Substitutions in an antibody Fv directed at a sulfurtransferase from Actinomycetes

Target sulfurtransferase: RALRGADEVGAGNAVVLDARAAGRYSGEHVLPTDIRSGHIPGARSAPWSENLTPDGTFLPADQLRARYRGLGVEDGADTVVYCGSGVTACHDLLALEHAGITGAALYPGSWSAWSADPSRRVATGEEPG

Starting Fv, with heavy (HC) and light (LC) chains each numbered sequentially: VH: EVQLVESGGGLVQPGGSLRLSCAASGLIDDPYYYRWVRQAPGKGLEWVSLILSKDFIYYADSVKGRFIISRHNSKNILYLQMNSLRAEDTAVYFCARYPEETNSPVWGQGTAVTVSA VL: DIQLTQSPSFLSASVGDRVTITCRASQGIYINLAWYQQKPGRAPKLLIYAASYLHSGVPSRFSGSGSGTVFTLTISSLQPEDFATYYCQQNLIPPLTFGQGTKLEIK

Predicted starting complex, target first:
């Protein structure tokens, strides 16, 4: 599994996907343990739960592919996924593979590491920023 | 408050099967996932399995192909179907529920499984 | 798989002592490490998450530090209730492995 660090994520050269719930991405849903709320600047909201039918299985591959294409994901381009602490970003990575989109990487530090580093900017709201 | 209660442990012969249950109670307002963790007598903790969704399931190598984790979301029940049991599967089995992003896991008290001839 | 090795595996100490336990990961896990305390016959209790963040209700004498591959748990002044077994666990990528444990006993 390919990995990326904070410097690579911050460089702005990849499509960065935030697998957390939309309210966590926007900063509307604040947890007591948050140092800062929001998302990595430039990241696009891609909640892992939206990969699923109501029955809890993946959406059909063509629907998943259309979803990620709408977020700017392309074959052969750098795509990086993160979440709160690493584990649920793997759900988006599996969904990308199910959709036939290969080469996506994990930012394992995710929001926890990014938001804890005071040298890193954060964005809020529904726009990538 | 979420509380977890495991059940289904007991004594079984090698090659047998058991189904463990983990019932969750209380209000659930966050996305969450479940883990099974076991501890053999006098030994350390061993992670066994993880489930987030039907398509997001992981197992330890020692149990792959023999154990099946599943969840019944409407009943808030987690299962571990344990097949082809071996003596080395003897342990107390804990279920744990992790909210997706909060670090407030809830653990059950464990259920004991003994695999002996 | 990411393997975690704790040192020491066994520690004897007195009430009031300062204790440090180390966890080494076989590859980088950033800050994705948790520390648990377990007493005999009980479920594990979360102490520290994300390497250094104290879980709610845990006494301030517990602290964690580290990133990458080396992590420490420190108890600044041991209390009678701290004699237990301590485990680290990585939460980066399944399998979510534990260290082998550190048993802390009364000297």

All structures were modeled, and every effect on binding is a prediction rather than a measurement.

Candidate 1. After HC S53K, F56E and E100D, the Fv was predicted to hold the target more loosely than the starting design did. HC Ser53 had hydrogen-bonded to target His91, HC Phe56 had packed on target Cys90, His91 and Leu94, and HC Glu100 had reached target Trp48 and Thr88. The variant could not be placed reliably, so its contacts were unknown. Putting a charge on a largely nonpolar patch was one plausible cost.

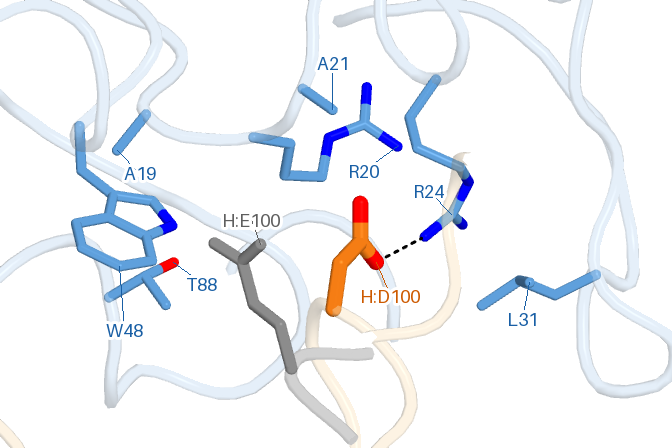
HC E100D near target Arg20, Trp48 and Thr88, with the old side chain gray, the new one orange and target residues blue. These views use one predicted model apiece and draw its polar contacts as dashes; the text goes by what most predictions agree on, which may be fewer bonds.

Candidate 2. Upon HC K54N, F56L and E101W, the modeled complex formed far less readily. HC Lys54 had hydrogen-bonded to the backbone of target Asp55, and HC Glu101 had formed salt bridges with target Arg20 and Arg24. No dependable pose emerged. Tryptophan cannot supply that negative charge, and leucine lacks the flat ring of HC Phe56, but neither loss was tested alone.

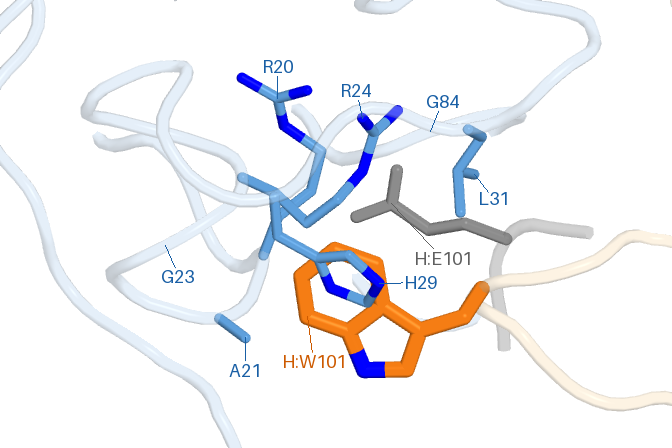
HC E101W, overlaid on the earlier pose, near target Arg20, Arg24 and Gly84.

Candidate 3. With HC P31K, Y32D and E100P, predicted association deteriorated sharply. HC Pro31 had only grazed target Trp48, and HC Tyr32 had made no lasting contact. The new arrangement was uncertain, but proline could not reproduce the hydrogen bond from HC Glu100 to target Trp48 and may have distorted CDR-H3.

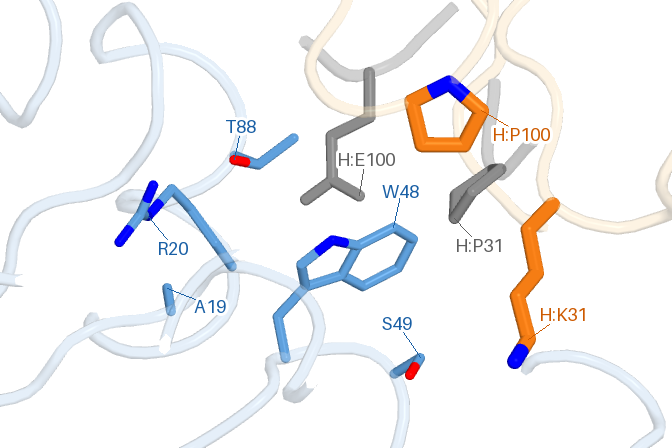
HC E100P and P31K near target Trp48, Ser49 and Thr88.

Candidate 4. After HC L52R, F56N and Y58N, the Fv was expected to grip far more loosely than the current lead, still the starting design. HC Leu52 had rested on target Trp48 and His91, beside the patch covered by HC Phe56, while HC Tyr58 had brushed target Leu94. The position of the variant was unresolved. Making all three CDR-H2 side chains more polar probably stripped away nonpolar packing.

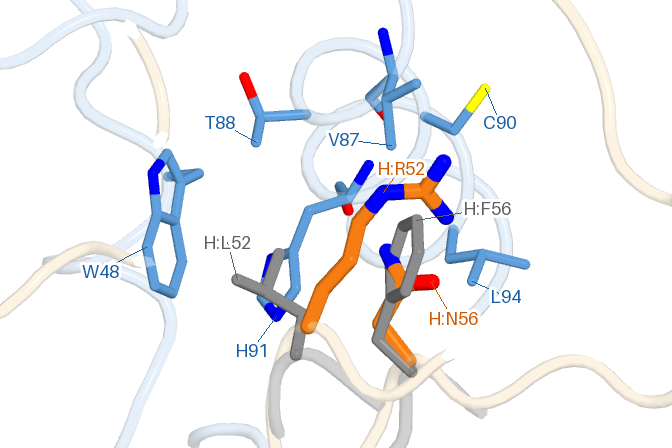
HC F56N and L52R, overlaid on the earlier pose, near target Trp48, Cys90, His91 and Leu94.

Candidate 5. Upon HC Y33F, L52D and E101D, the complex was predicted to form much less readily. HC Tyr33 had packed on target Val87. Without a trustworthy pose, the cause could only be inferred: aspartate was a poor stand-in for the hydrophobic HC Leu52, and at HC 101 it kept the charge but shortened the reach toward the target arginines.

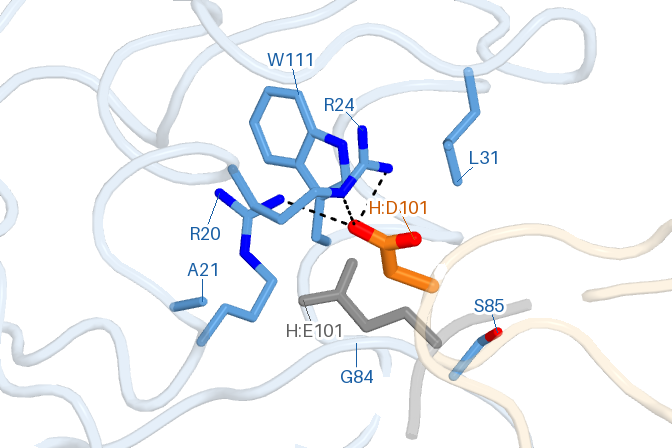
HC E101D near target Arg20, Arg24 and Gly84.

Candidate 6. With LC Y30F alone, computed association deteriorated. LC Tyr30, in CDR-L1, had packed on target Pro108, and the variant had no well-defined placement. Only a hydroxyl was removed, and no hydrogen bond to the target had been assigned to it, so the contacts left the result unexplained.

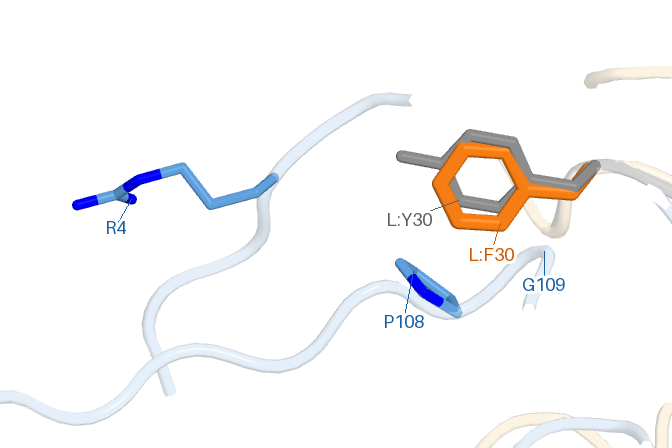
LC Y30F, overlaid on the earlier pose, near target Arg4, Pro108 and Gly109.

Candidate 7. After HC D30L, P31L and Y33E, the Fv was predicted to hold on more tightly and became the current lead. HC Leu31 packed on target Trp48, which proline had hardly reached, suggesting that a longer side chain suited the indole ring. HC Leu30 made no stable contact. HC Glu33 only skimmed target Val87, against which HC Phe56 now packed, and HC Glu100 lost its packing on target Trp48 and Thr88. All three substitutions were carried forward, their separate contributions unknown.

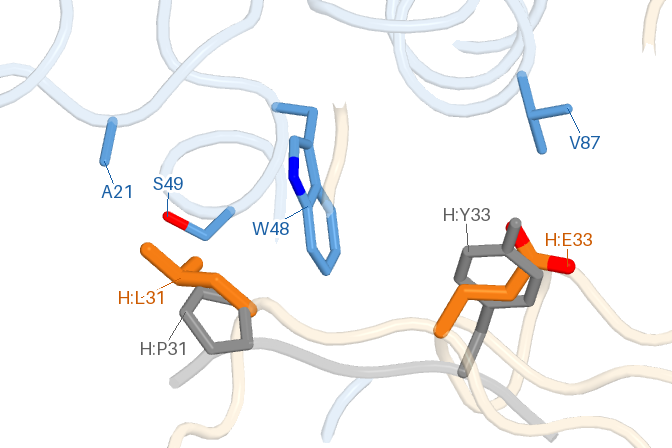
HC P31L and Y33E near target Trp48, Ser49 and Val87.

Candidate 8. Upon LC I31T, Y53F and I93F, the modeled complex formed more readily, and all three entered the current lead. In CDR-L3, LC Ile93 had made no consistent contact, whereas LC Phe93 packed on target Arg1, Leu3, Cys90 and Leu106. LC Phe53 kept the tyrosine's contact with target Ala116 and added Ile35, while LC Thr31 gave up target Ala113. HC Phe56 lost target Val87 and Leu94. The new aromatic packing plausibly outweighed these losses, although no substitution was isolated.

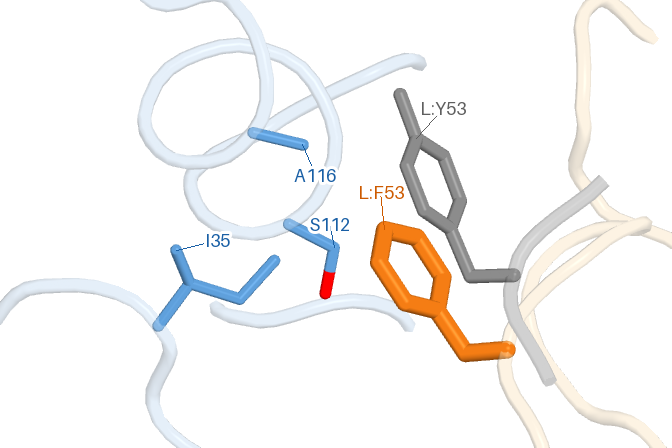
LC Y53F near target Ile35, Ser112 and Ala116.

Candidate 9. With HC I28L and LC Y30F and L92N, predicted association declined, and the lead was unchanged. HC 28 had no steady contact in either form. LC Phe30 stayed on target Pro108 but exchanged Leu3 for Gly109. LC Leu92 had packed on target Pro108, whereas asparagine only brushed it and Ser85 to Val87. CDR-H3 also lost hydrogen bonds to target Ala21, Thr33 and Ser85. A polar amide may have been ill suited to the proline ring.

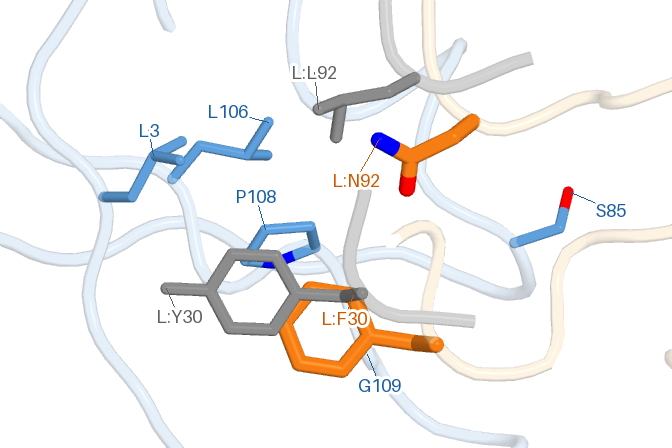
LC Y30F and L92N near target Leu3, Ser85, Pro108 and Gly109.

Candidate 10. After HC L30F, L52M and E100N, the Fv was computed to hold on more loosely than the current lead. HC Met52 preserved the leucine's contacts with target Trp48, Thr88 and His91, and HC 30 shifted from target Gly56 to Leu52. HC Glu100 had lain against target Arg20 and hydrogen-bonded to the Ala21 backbone, whereas asparagine packed on Trp48 and Thr88. Hydrogen bonds from CDR-H3 to target Ser85 and Thr33 disappeared, so rearrangement of this loop may have contributed.

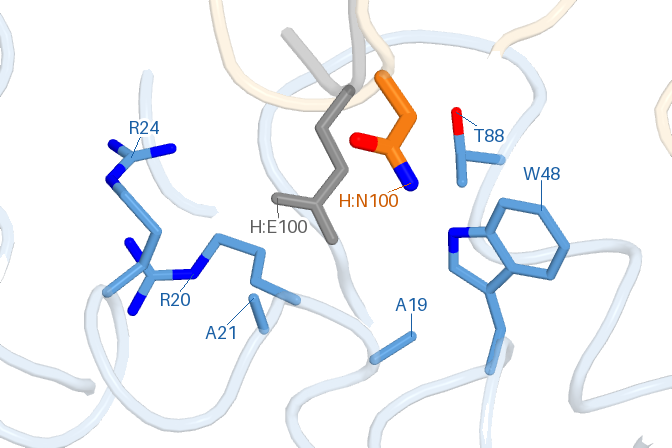
HC E100N near target Arg20, Ala21, Trp48 and Thr88.

Candidate 11. Upon HC L30I and L31E and LC N91S, the complex was predicted to form about as readily, and the current lead was retained. HC Glu31 packed on target Trp48 and Ser49, which leucine touched only lightly in this lead, so the site apparently tolerated a charged side chain. HC Ile30 left target Gly56 and grazed Trp48 and Leu52. LC 91 remained marginal near target Ser85 and Val87.

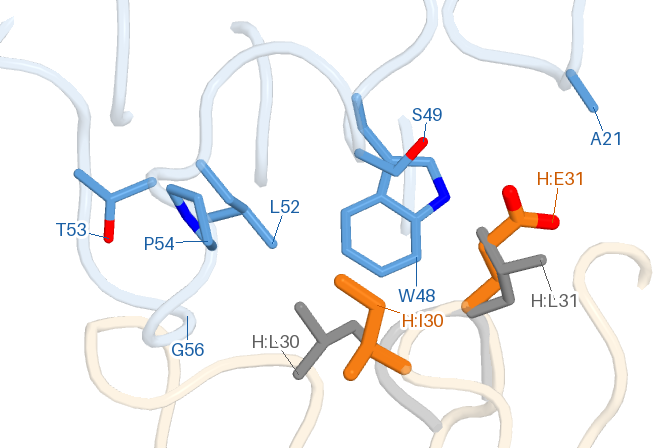
HC L31E and L30I near target Trp48, Ser49, Leu52 and Gly56.

Candidate 12. With HC P99N and LC Y30F and N91S, modeled association improved, and all three were carried forward. HC 99 still had no firm contact, LC Phe30 packed on target Leu3 and Pro108 as tyrosine had, and LC Ser91 stayed peripheral. HC Glu100, however, traded target Arg20 and Ala21 for hydrogen bonds to Thr88 and the Gly84 backbone. Removing the neighboring proline may have let it reposition, but this was not tested separately. LC Y30F, unfavorable alone in the starting design, was evidently acceptable in this setting.

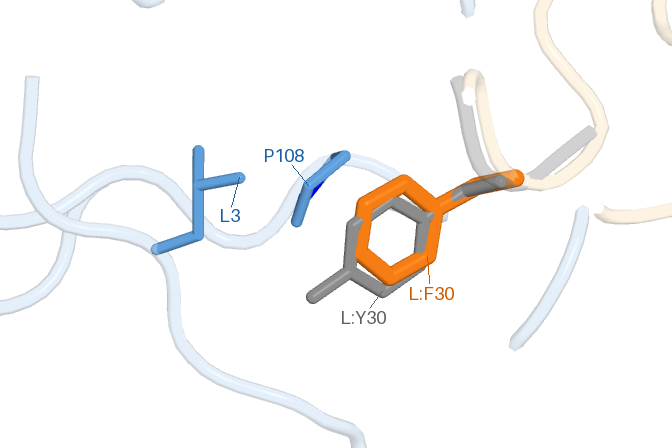
LC Y30F near target Leu3 and Pro108.

Candidate 13. After HC P105H alone, the Fv was predicted to hold on more tightly, making this the current lead. Neither proline nor histidine made steady contact with the target. HC Glu101 gained packing on target Ala21 and LC Asn32 on Pro108, while HC Glu100 lost packing on target Thr88 and LC Phe93 on Cys90. This exchange did not clearly explain the gain, which may have arisen indirectly through the shape of CDR-H3.

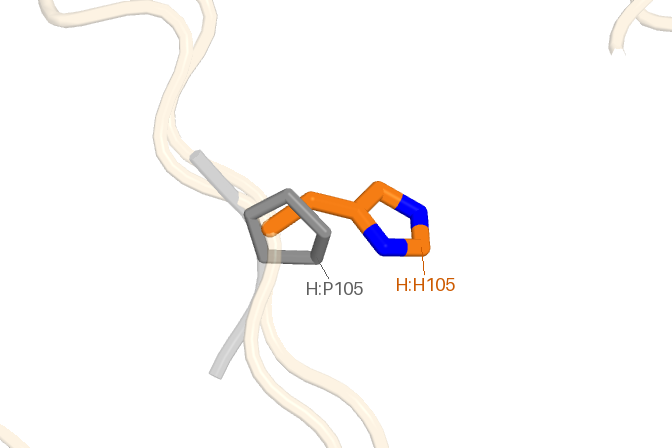
HC P105H, with no target residue close enough to be drawn.

Candidate 14. Upon LC L92N alone, the modeled complex formed far less readily, and the substitution was discarded. As in candidate 9, the leucine's packing on target Pro108 dwindled to a glancing touch. LC Asn32 also lost packing on target Pro108, LC Phe30 on Leu3 and LC Phe53 on Ile35. A salt bridge gained between HC Glu101 and target Arg24 did not compensate. LC Leu92 thus appeared to anchor the surrounding light-chain contacts.

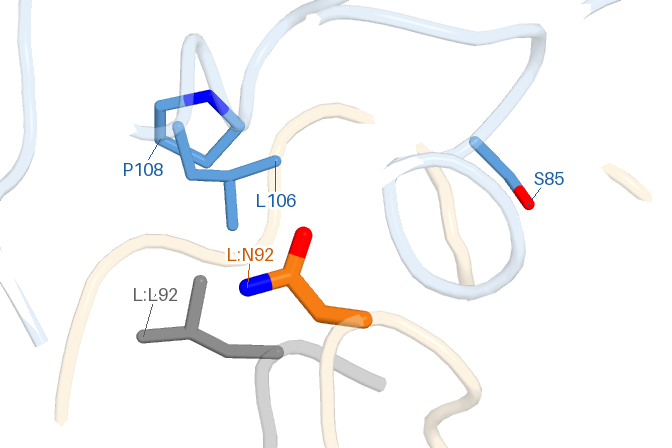
LC L92N near target Ser85, Leu106 and Pro108.

Candidate 13 was the best overall, with a confidently modeled interface and far better predicted binding than the starting design. It carried HC D30L, P31L, Y33E, P99N and P105H, and LC Y30F, I31T, Y53F, N91S and I93F.

Final Fv: VH: EVQLVESGGGLVQPGGSLRLSCAASGLIDLLYEYRWVRQAPGKGLEWVSLILSKDFIYYADSVKGRFIISRHNSKNILYLQMNSLRAEDTAVYFCARYNEETNSHVWGQGTAVTVSA VL: DIQLTQSPSFLSASVGDRVTITCRASQGIFTNLAWYQQKPGRAPKLLIYAASFLHSGVPSRFSGSGSGTVFTLTISSLQPEDFATYYCQQSLFPPLTFGQGTKLEIK

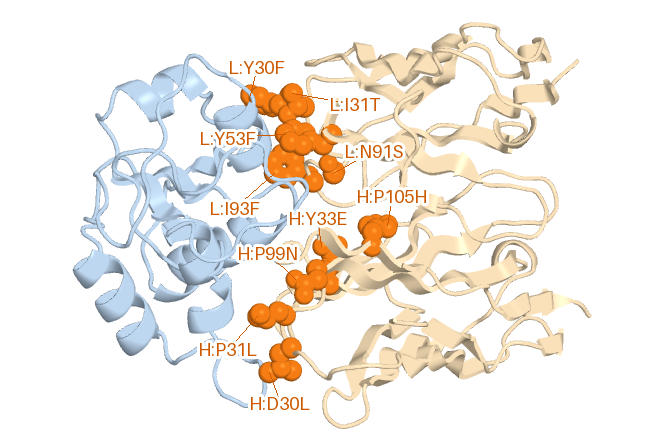
The whole final complex, with the target pale blue, the Fv pale orange and side chains that differ from the start as orange spheres.

Against this target, the predictions favored hydrophobic light-chain packing: leucine at LC 92 and an aromatic ring at LC 30 on target Pro108, phenylalanine at LC 93 on Leu3 and Leu106, and phenylalanine at LC 53 on Ile35 and Ala116. In the heavy chain, they favored Leu52 and Phe56 around target His91, and a longer side chain than proline at HC 31 against Trp48.

The favored polar contacts were hydrogen bonds from HC Ser53 to target His91, from HC Lys54 and Asp55 to the target backbone, from HC Glu100 to Gly84, Ser85 and Thr88, from HC Glu101 to Ala21, from HC Asn103 to Thr33, and from LC Asn32 to the Pro108 backbone. Away from the contact surface, histidine was preferred to proline at HC 105.

The clearest substitution to avoid was asparagine at LC 92. Polar or charged residues at HC 52 and 56, and replacements of HC Glu100 or Glu101, were also disfavored in the predictions, although these were only ever tested alongside other substitutions.